The target was sugar fermentation stimulation protein B, a Ner-like protein from Enterobacterales, or possibly one domain of it. The site was a largely helical surface with adjoining loops, where aromatic side chains lay among charged ones.

Target sequence: MNNVRNDWHQADIIAALRKRGTTLAAVSREAGLSSSTLANTLSRPWPKGEWIIANYLEIYPSEIWPSCYFDS

The starting binder was an antibody Fv: VH: EVQLVESGGVLVKPGGSLKLSCAASGFTVSEYLMSWVRQTPEKRLEWVATIVPYGDIVYYTDDVKGRFTVSRDNARNNLFLQMSHLRSEDTGIYYCSRGEKRPYPAFWGRGTTLTVSS VL: DIQMTQSPTSLSVSVGETVTITCRISENIYNLLAWYQQKEGKSPQLLVYAASKLADGVPSRFSGSGSGTQYSLKINSLQSEDFGNYYCQHNLGLPPTFGGGTKVEIK

The two are predicted to dock like this:
């Protein structure tokens, strides 16, 4: 059986940020963006937004979105 | 207590090969982003490579792609930098590092010195 | 690659003075900036992350500020243990480049 890890679900990303005492909206504002800007990264890939989110989760984007990185 | 101890740095002639080691203690090396960063004789800091926990993916600075390989020995909690085709501009102090609050190098080893000279 | 320009390259200062080091970046890095201190003969140590947050154990005389493409590290009432080199670094993608460094030395 192939053990390929799936991309994180949006809910898991949001939960992981909350466990670290923050929110996606707060991370967006702390990065100098509007409160909703990083939410768009969850539905429309924006490489810099992915790096911002991954930074707050203390990992690289390839750990959150393996499909975007293992296919390249 | 988190500790990182690099070793293996020596004088090597251009074109030579060398393997650097980083012994980690106080944490499990496979659970963190681990990086190699070097410091030139001019005191500039240069990122070399990062190994990520998932899939053991390694990212390299362009200068070293094809010449350097990072590996990890999880049983011994060690990180390695295998270097080949060494050039004089590879001369410097090599640090291994671990992130903490963000994937910034928060914990640094003491460094090991590589000199590439004819 | 994102270019990081530190100024000044060096400072000669006395204990008790206030020091400001600036890092200018070639593009917006969304506050993903760190500051490091390296004392002579030692490895670098993290001082500030996320532009303004102090790392654990860092004295409150250090502070980070800025946004967008310009960031600063301030040392209020510099102490004798603060002499050394200071570096900024971004973490918006690869490569996570460093500034060229600022040497802070005793006048």
């Amino acid at each position: 059986m192939n053990n390929v890890r799936n991309d994180w679900h949006q809910a898991d990303i949001i939960a992981a940020l909350r466990k670290r005492g923050t929110t996606l909206a707060a991370v967006s504002r702390e990065a100098g963006l509007s409160s909703s800007t990083l939410a768009n990264t969850l539905s429309r890939p924006w490489p810099k937004g992915e790096w911002i989110i991954a930074n707050y989760l203390e990992i690289y984007p390839s750990e959150i979105w393996p499909s975007c990185y293992f296919d390249s | 207590e988190v500790q990182l101890v690099e070793s293996g740095g020596v004088l090597v002639k251009p074109g030579g090969s060398l393997k650097l080691s980083c012994a980690a203690s106080g944490f499990t090396v496979s659970e963190y982003l681990m990086s190699w960063v070097r410091q030139t004789p001019e005191k500039r800091l240069e990122w070399v490579a990062t190994i990520v926990p998932y899939g053991d993916i390694v990212y390299y600075t362009d200068d070293v792609k094809g010449r350097f390989t990072v590996s990890r020995d999880n049983a011994r909690n060690n990180l390695f930098l295998q270097m080949s085709h060494l050039r004089s501009e590879d001369t410097g102090i090599y640090y291994c590092s671990r992130g903490e609050k963000r994937p910034y190098p928060a914990f640094w080893g003491r460094g090991t010195t590589l000199t590439v000279s004819s | 690659d994102i270019q990081m320009t530190q100024s000044p390259t060096s400072l000669s200062v006395s204990v008790g003075e206030t020091v400001t080091i600036t890092c200018r970046i070639s593009e917006n890095i969304y506050n993903l900036l760190a500051w490091y201190q390296q004392k002579e003969g030692k490895s670098p140590q993290l001082l500030v992350y996320a532009a303004s947050k102090l790392a654990d154990g860092v004295p409150s005389r250090f502070s980070g500020s800025g946004s967008g493409t310009q960031y600063s590290l301030k040392i209020n009432s510099l102490q004798s243990e603060d002499f050394g080199n200071y570096y900024c670094q971004h973490n918006l993608g690869l490569p996570p480049t460093f500034g060229g460094g600022t040497k802070v030395e005793i006048k």

Every structure and binding outcome here was predicted by computation, and none was measured. Numbering runs sequentially along each chain. I'll call binder residues heavy or light, so any residue without a chain label is the target's.

At the start, heavy Leu33, Thr50, Val52 and Tyr59 gathered around the target's Tyr60, heavy CDR3 lay against Asn55, and the light chain reached Glu30, Lys48 and Ile52. A script made each trial's edits on the best design so far, which I'll call the template.

Once heavy T50K was introduced, the predicted interaction weakened. The threonine in CDR2 had packed against Tyr60 and hydrogen-bonded to it, whereas the lysine variant could not be placed reliably. A long, charged side chain probably fitted poorly beside that ring.

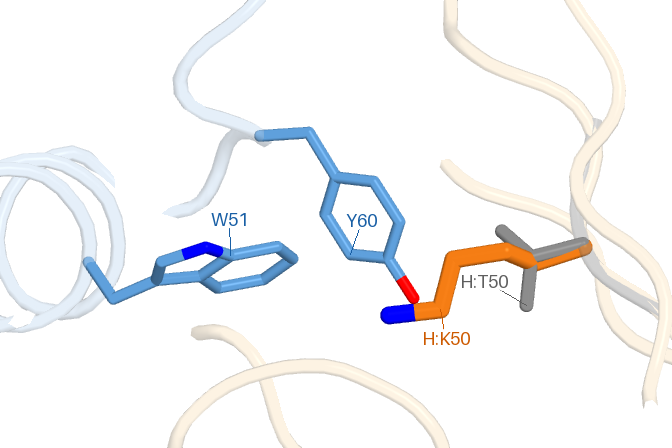
Heavy T50K overlaid on the template's pose near Trp51 and Tyr60, with the old side chain gray, the new one orange and target residues blue. Dashes in these pictures mark polar contacts in a single prediction; the description keeps to bonds found in a majority of the models.

Swapped into the template, heavy E100H + heavy R102N + light L32S + light L92Y severely impaired predicted binding. Heavy Arg102 had rested on Asn55 and Tyr56, light Leu32 on Ile52 and Asn55, and light Leu92 on Lys48. No trustworthy pose emerged, and no edit could be singled out.

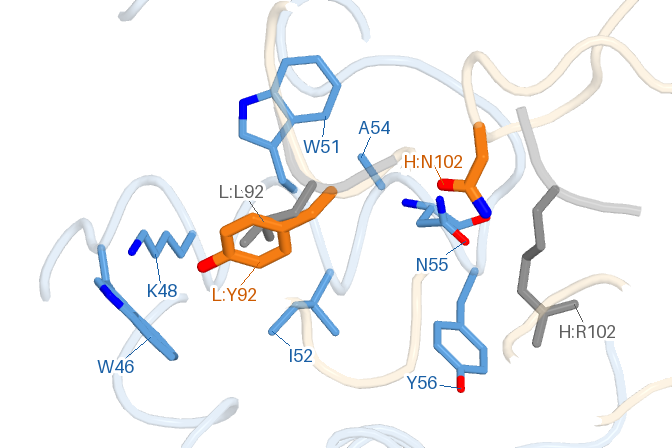
Light L92Y and heavy R102N overlaid on the template's pose near Lys48, Asn55 and Tyr56.

Carrying heavy L33I + heavy T50V + heavy R102E + light N31D, the binder was expected to attach far less firmly. Its placement was again uncertain. Valine lacked the hydroxyl that had bonded to Tyr60, and the new acids may have been unwelcome near Glu30, whose backbone had bonded to light Asn31.

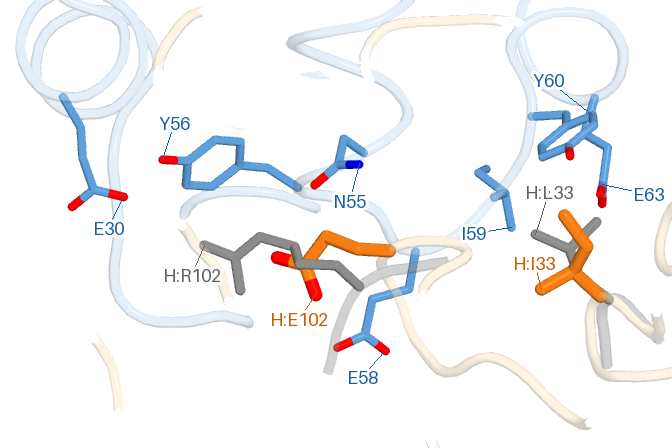
Heavy R102E and L33I overlaid on the template's pose near Glu30, Tyr56, Ile59 and Tyr60.

The heavy E100G + Y104F edits greatly boosted predicted affinity, and this became the template. In CDR3, position 100 only grazed Glu58 before and after, while position 104 lost its faint touch on Asn55. Light Asn91 gained a hydrogen bond to Asn55. Removing an acid near Glu58 may have eased repulsion, though neither edit was tried alone.

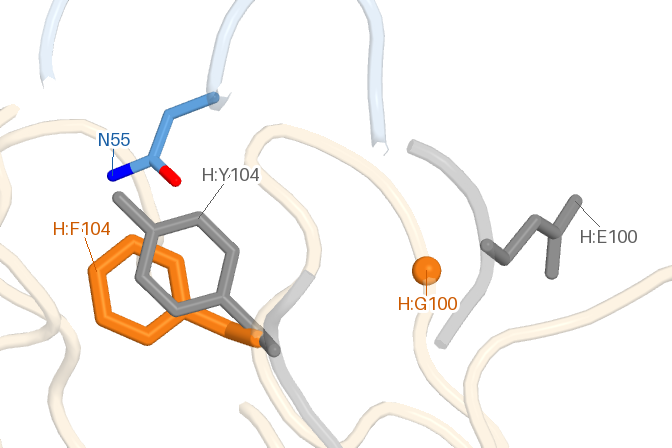
Heavy E100G and Y104F with the target's Asn55.

With light P96R in place, the modelled interaction weakened sharply. This CDR3 proline had made no lasting contact with the target, and the arginine variant had no dependable pose, so the contacts offered no explanation.

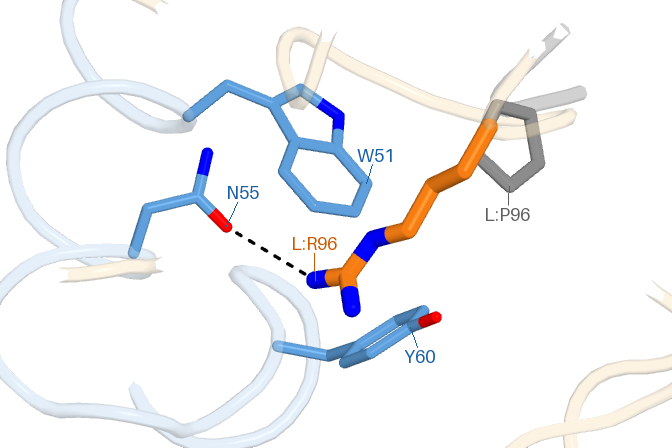
Light P96R near Trp51, Asn55 and Tyr60.

Put into the template, heavy P53R improved predicted binding and was carried forward. The CDR2 proline had only brushed Glu63, but arginine formed a salt bridge with it and lay against Ile59. Nearby, heavy Tyr54 settled on Arg5 and Glu63, and heavy Asp56 paired with Arg5. Arginine seemed suited to this spot, offering a nonpolar stem to the isoleucine and a positive tip to the acid.

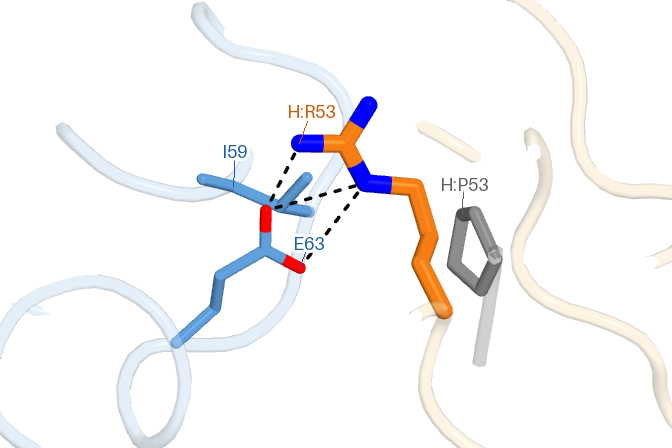
Heavy P53R with Ile59 and Glu63.

Bearing light L94I, the binder was predicted to hold about as firmly, and the template stayed. Isoleucine covered Trp51 and Tyr60 just as leucine had. Heavy Thr50 lost its hydrogen bond to Tyr60, while light Lys53 gained a salt bridge to Glu30, so small changes may have balanced out.

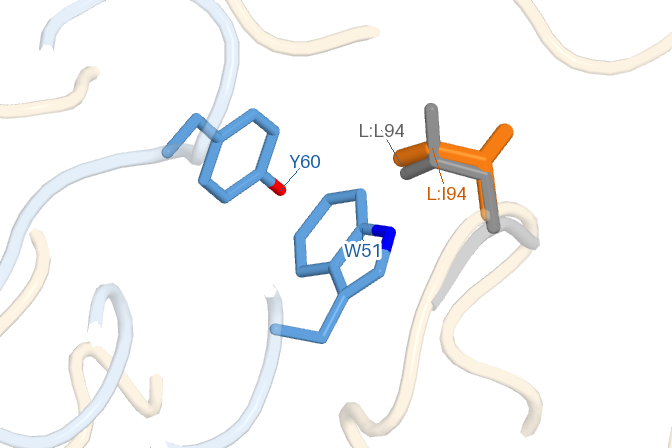
Light L94I with Trp51 and Tyr60.

The combination heavy Y54V + heavy Y59L + light L92F + light G93V badly compromised computed affinity. It removed the rings lying on Arg5 and Tyr60, along with the hydroxyl bonded to Ser62, and added bulk near Lys48 and Trp51. Without a credible pose, I couldn't separate those effects.

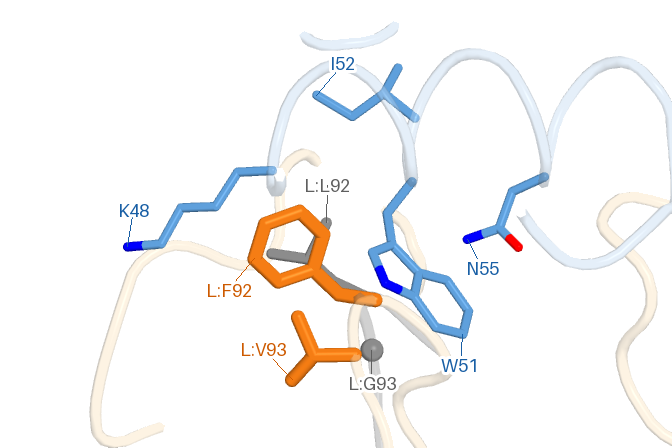
Light L92F and G93V near Lys48, Trp51 and Ile52.

Once heavy R102A + light Y30T went in, the predicted interaction became much weaker. In the current template, heavy Arg102 formed a salt bridge with Glu30 and leaned on Tyr56. Alanine gave up both, touching Asn55 and bonding to Glu58 through its backbone instead. Light Tyr30 had spread across Ala31, Leu33, Trp46 and Ile52, whereas threonine reached only Lys48 and Ile52. Both the lost charge pair and the lost nonpolar cover plausibly mattered.

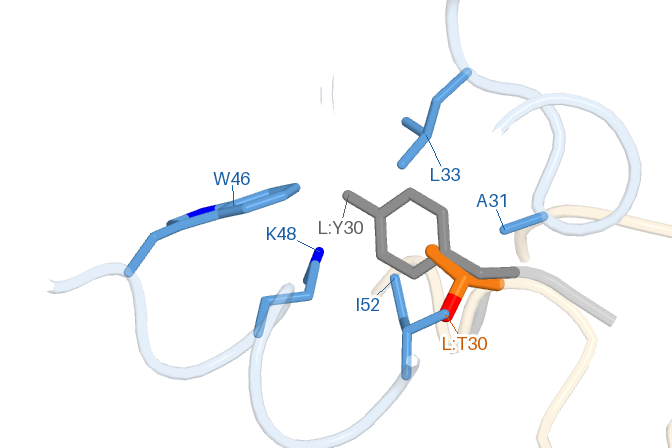
Light Y30T with Ala31, Leu33, Trp46, Lys48 and Ile52.

Applied to the template, heavy Y54N + light L94Y strongly impaired modelled binding. Asparagine let go of Arg5 and Glu63, and the neighboring salt bridge from heavy Asp56 to Arg5 disappeared. The new tyrosine merely skimmed Trp51 and left Tyr60, perhaps because its ring could not sit where leucine had. Either edit could have been responsible.

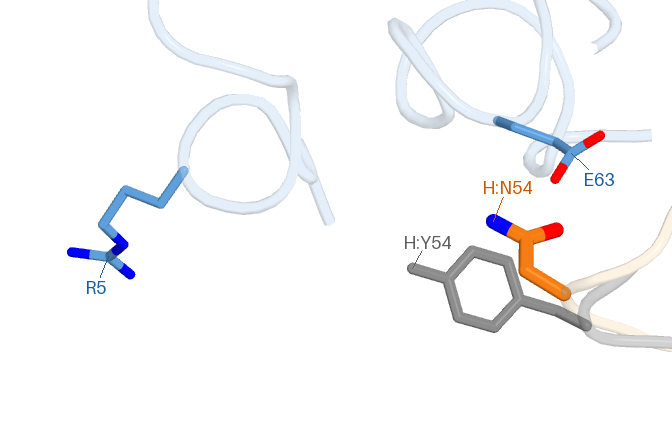
Heavy Y54N with Arg5 and Glu63.

With heavy Y59V + heavy G100N + heavy R102D + light E27Y, the binder was expected to attach much less firmly. No convincing pose was found. The edits removed the groups that had paired with Glu30 and Lys48, as well as the tyrosine serving Tyr60 and Ser62. Aspartate at heavy 102 might also have repelled Glu30.

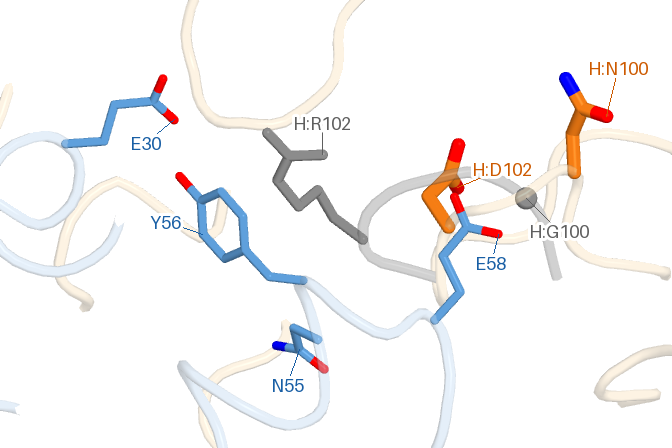
Heavy R102D and G100N overlaid on the template's pose near Glu30, Tyr56 and Glu58.

The light P96R edit, now on the template containing heavy Arg53, lowered predicted affinity. Where proline had made no stable contact, arginine packed on Tyr60 and hydrogen-bonded to it. Those added contacts did not explain the decline, although burying a charge there may have carried a cost.

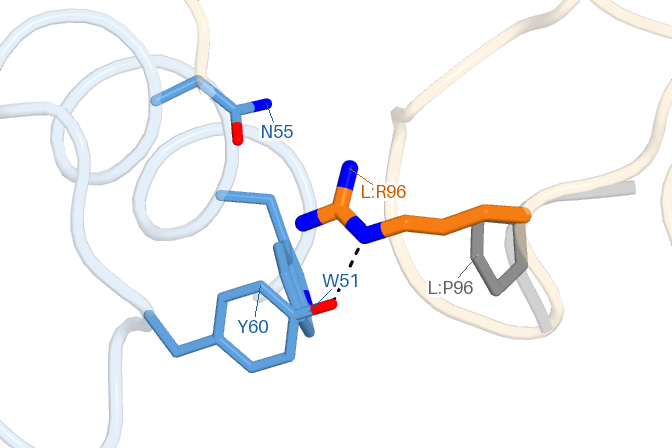
Light P96R with Trp51, Asn55 and Tyr60.

After light L94P was introduced, the computed interaction remained about the same, and the template was retained. Proline kept the contact with Trp51 but not Tyr60, and heavy Thr50 again lost its hydrogen bond. Together with the isoleucine result, this suggested that a modest nonpolar side chain against Trp51 was enough.

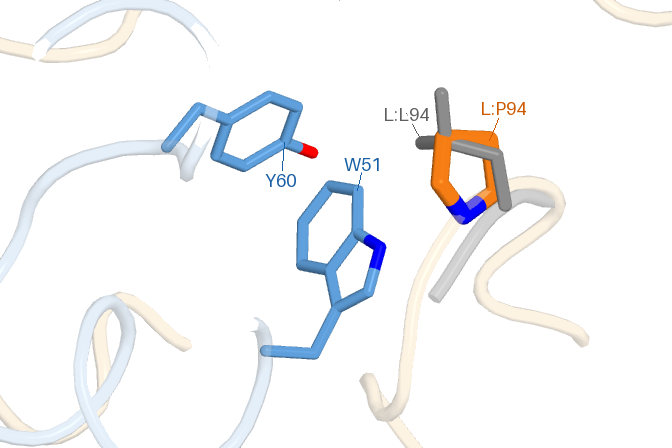
Light L94P with Trp51 and Tyr60.

Swapped in next, light G93N greatly impaired predicted binding. Both residues made only glancing contact with Trp51, and heavy Tyr54 slipped off Arg5. That hardly accounted for so large an effect. Light CDR3 may have needed a backbone shape that glycine adopts most easily.

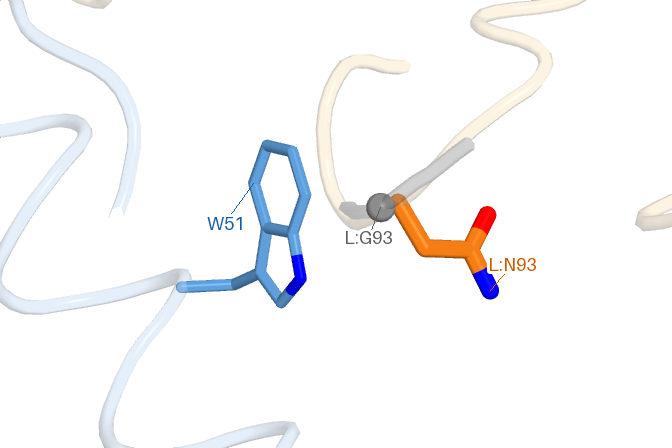
Light G93N beside Trp51.

Carrying heavy T50S + I57W + Y59F + R102P, the binder was predicted to attach less firmly. Serine preserved the hydrogen bond to Tyr60, and tryptophan still rested on Phe70. Phenylalanine kept its ring on Tyr60 but could not bond to Ser62, while proline abandoned Glu30 and Tyr56. The missing polar contacts were plausible causes, though none was isolated.

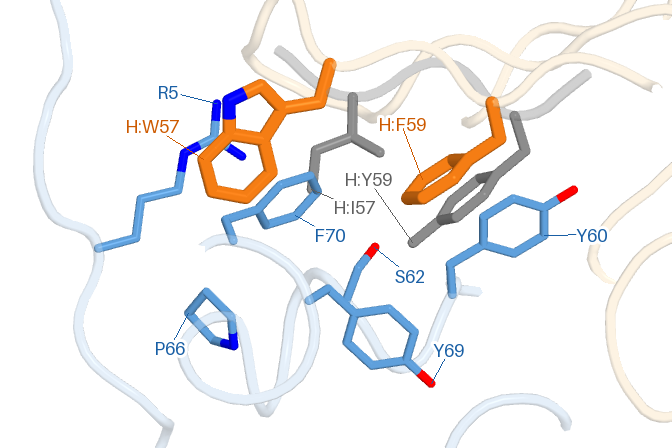
Heavy Y59F and I57W with Tyr60, Ser62, Tyr69 and Phe70.

The heavy L33F edit sharply reduced expected affinity. This CDR1 position packed on Ile59 and Tyr60 with either side chain, while light Leu94 lost touch with Tyr60. The contacts alone said little, but the larger ring may have crowded a space already shared by several loops.

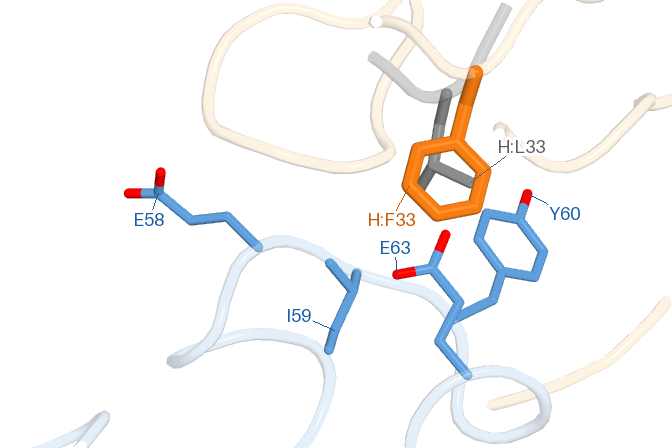
Heavy L33F with Glu58, Ile59, Tyr60 and Glu63.

Once heavy G100A + heavy P103L + light L92P + light L94P were introduced, the predicted interaction weakened greatly. Heavy Leu103 extended the old contacts with Asn55 and Glu58 to Ile59 and Tyr60, while light Pro92 left Lys48. Hydrogen bonds from heavy Thr50 to Tyr60, heavy Tyr59 to Ser62 and light Asn91 to Asn55 all vanished. Since light L94P alone had been tolerated, the other edits or their combination were the likelier cause.

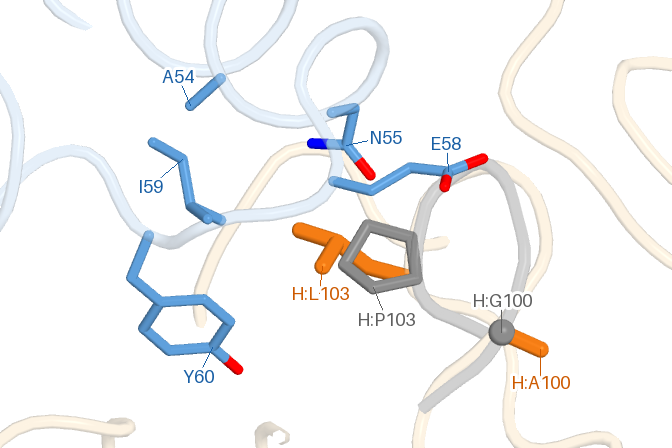
Heavy P103L and G100A with Asn55, Glu58, Ile59 and Tyr60.

Brought into the template, heavy T50N + heavy V52L + heavy P103A + light P96R boosted predicted binding, and the edits were kept. Heavy Asn50 preserved the hydrogen bond to Tyr60, and heavy Leu52 maintained the packing there. Heavy Ala103 still touched Asn55 and Glu58, and added a backbone-to-backbone hydrogen bond with Asn55, plausibly because alanine has the amide hydrogen that proline lacks.

Light Arg96 now bonded to Asn55, and heavy Arg102 to Tyr56, while heavy Tyr54 left Arg5 and Glu63. Light P96R had been unfavorable both times it was tried alone, so its new neighbors may have accommodated it or simply outweighed its cost.

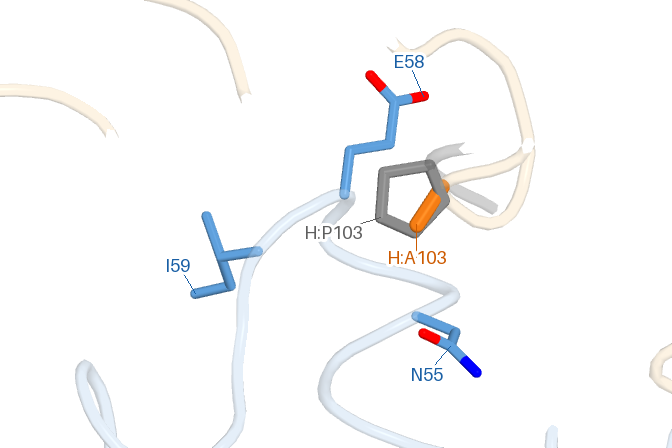
Heavy P103A with Asn55, Glu58 and Ile59.

That design was the best overall, with a confidently modelled interface and far better predicted binding than the start. It carried heavy T50N + V52L + P53R + E100G + P103A + Y104F, together with light P96R.

Final sequence: VH: EVQLVESGGVLVKPGGSLKLSCAASGFTVSEYLMSWVRQTPEKRLEWVANILRYGDIVYYTDDVKGRFTVSRDNARNNLFLQMSHLRSEDTGIYYCSRGGKRAFPAFWGRGTTLTVSS VL: DIQMTQSPTSLSVSVGETVTITCRISENIYNLLAWYQQKEGKSPQLLVYAASKLADGVPSRFSGSGSGTQYSLKINSLQSEDFGNYYCQHNLGLPRTFGGGTKVEIK

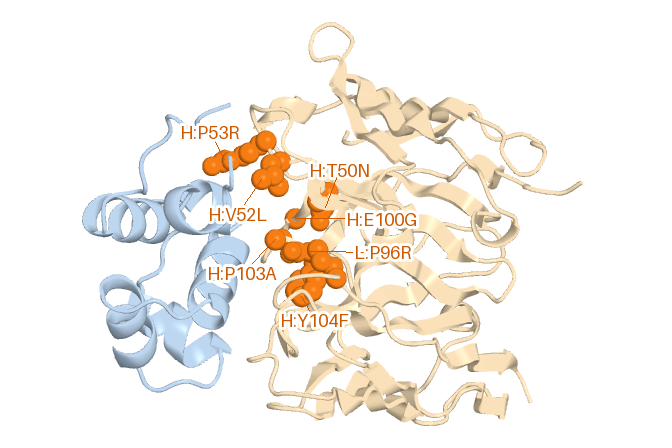
The final complex, with the target pale blue, the binder pale orange and side chains that differ from the start as orange spheres.

So what did this target want? Around Tyr60, the predictions favored leucine at heavy 33, an aliphatic residue at heavy 52, a compact polar one at heavy 50, and tyrosine at heavy 59 that also reached Ser62. At Asn55, they favored hydrogen bonds from light Asn91 and the backbone of heavy Ala103, with glycine and phenylalanine nearby at heavy 100 and 104.

The preferred designs also matched charges, with heavy Arg53 facing Glu63, heavy Arg102 facing Glu30 and light Glu27 facing Lys48. Light Tyr30 covered the nonpolar patch around Leu33 and Ile52, and light 94 accepted leucine, isoleucine or proline against Trp51. Of these preferences, only heavy 33, heavy 50, heavy 53 and light 94 were probed by single edits.

The predictions argued against lysine at heavy 50, phenylalanine at heavy 33, asparagine in place of light Gly93, and light Arg96 introduced on its own. Every variant that gave up heavy Arg102 also fared worse, though always alongside other edits.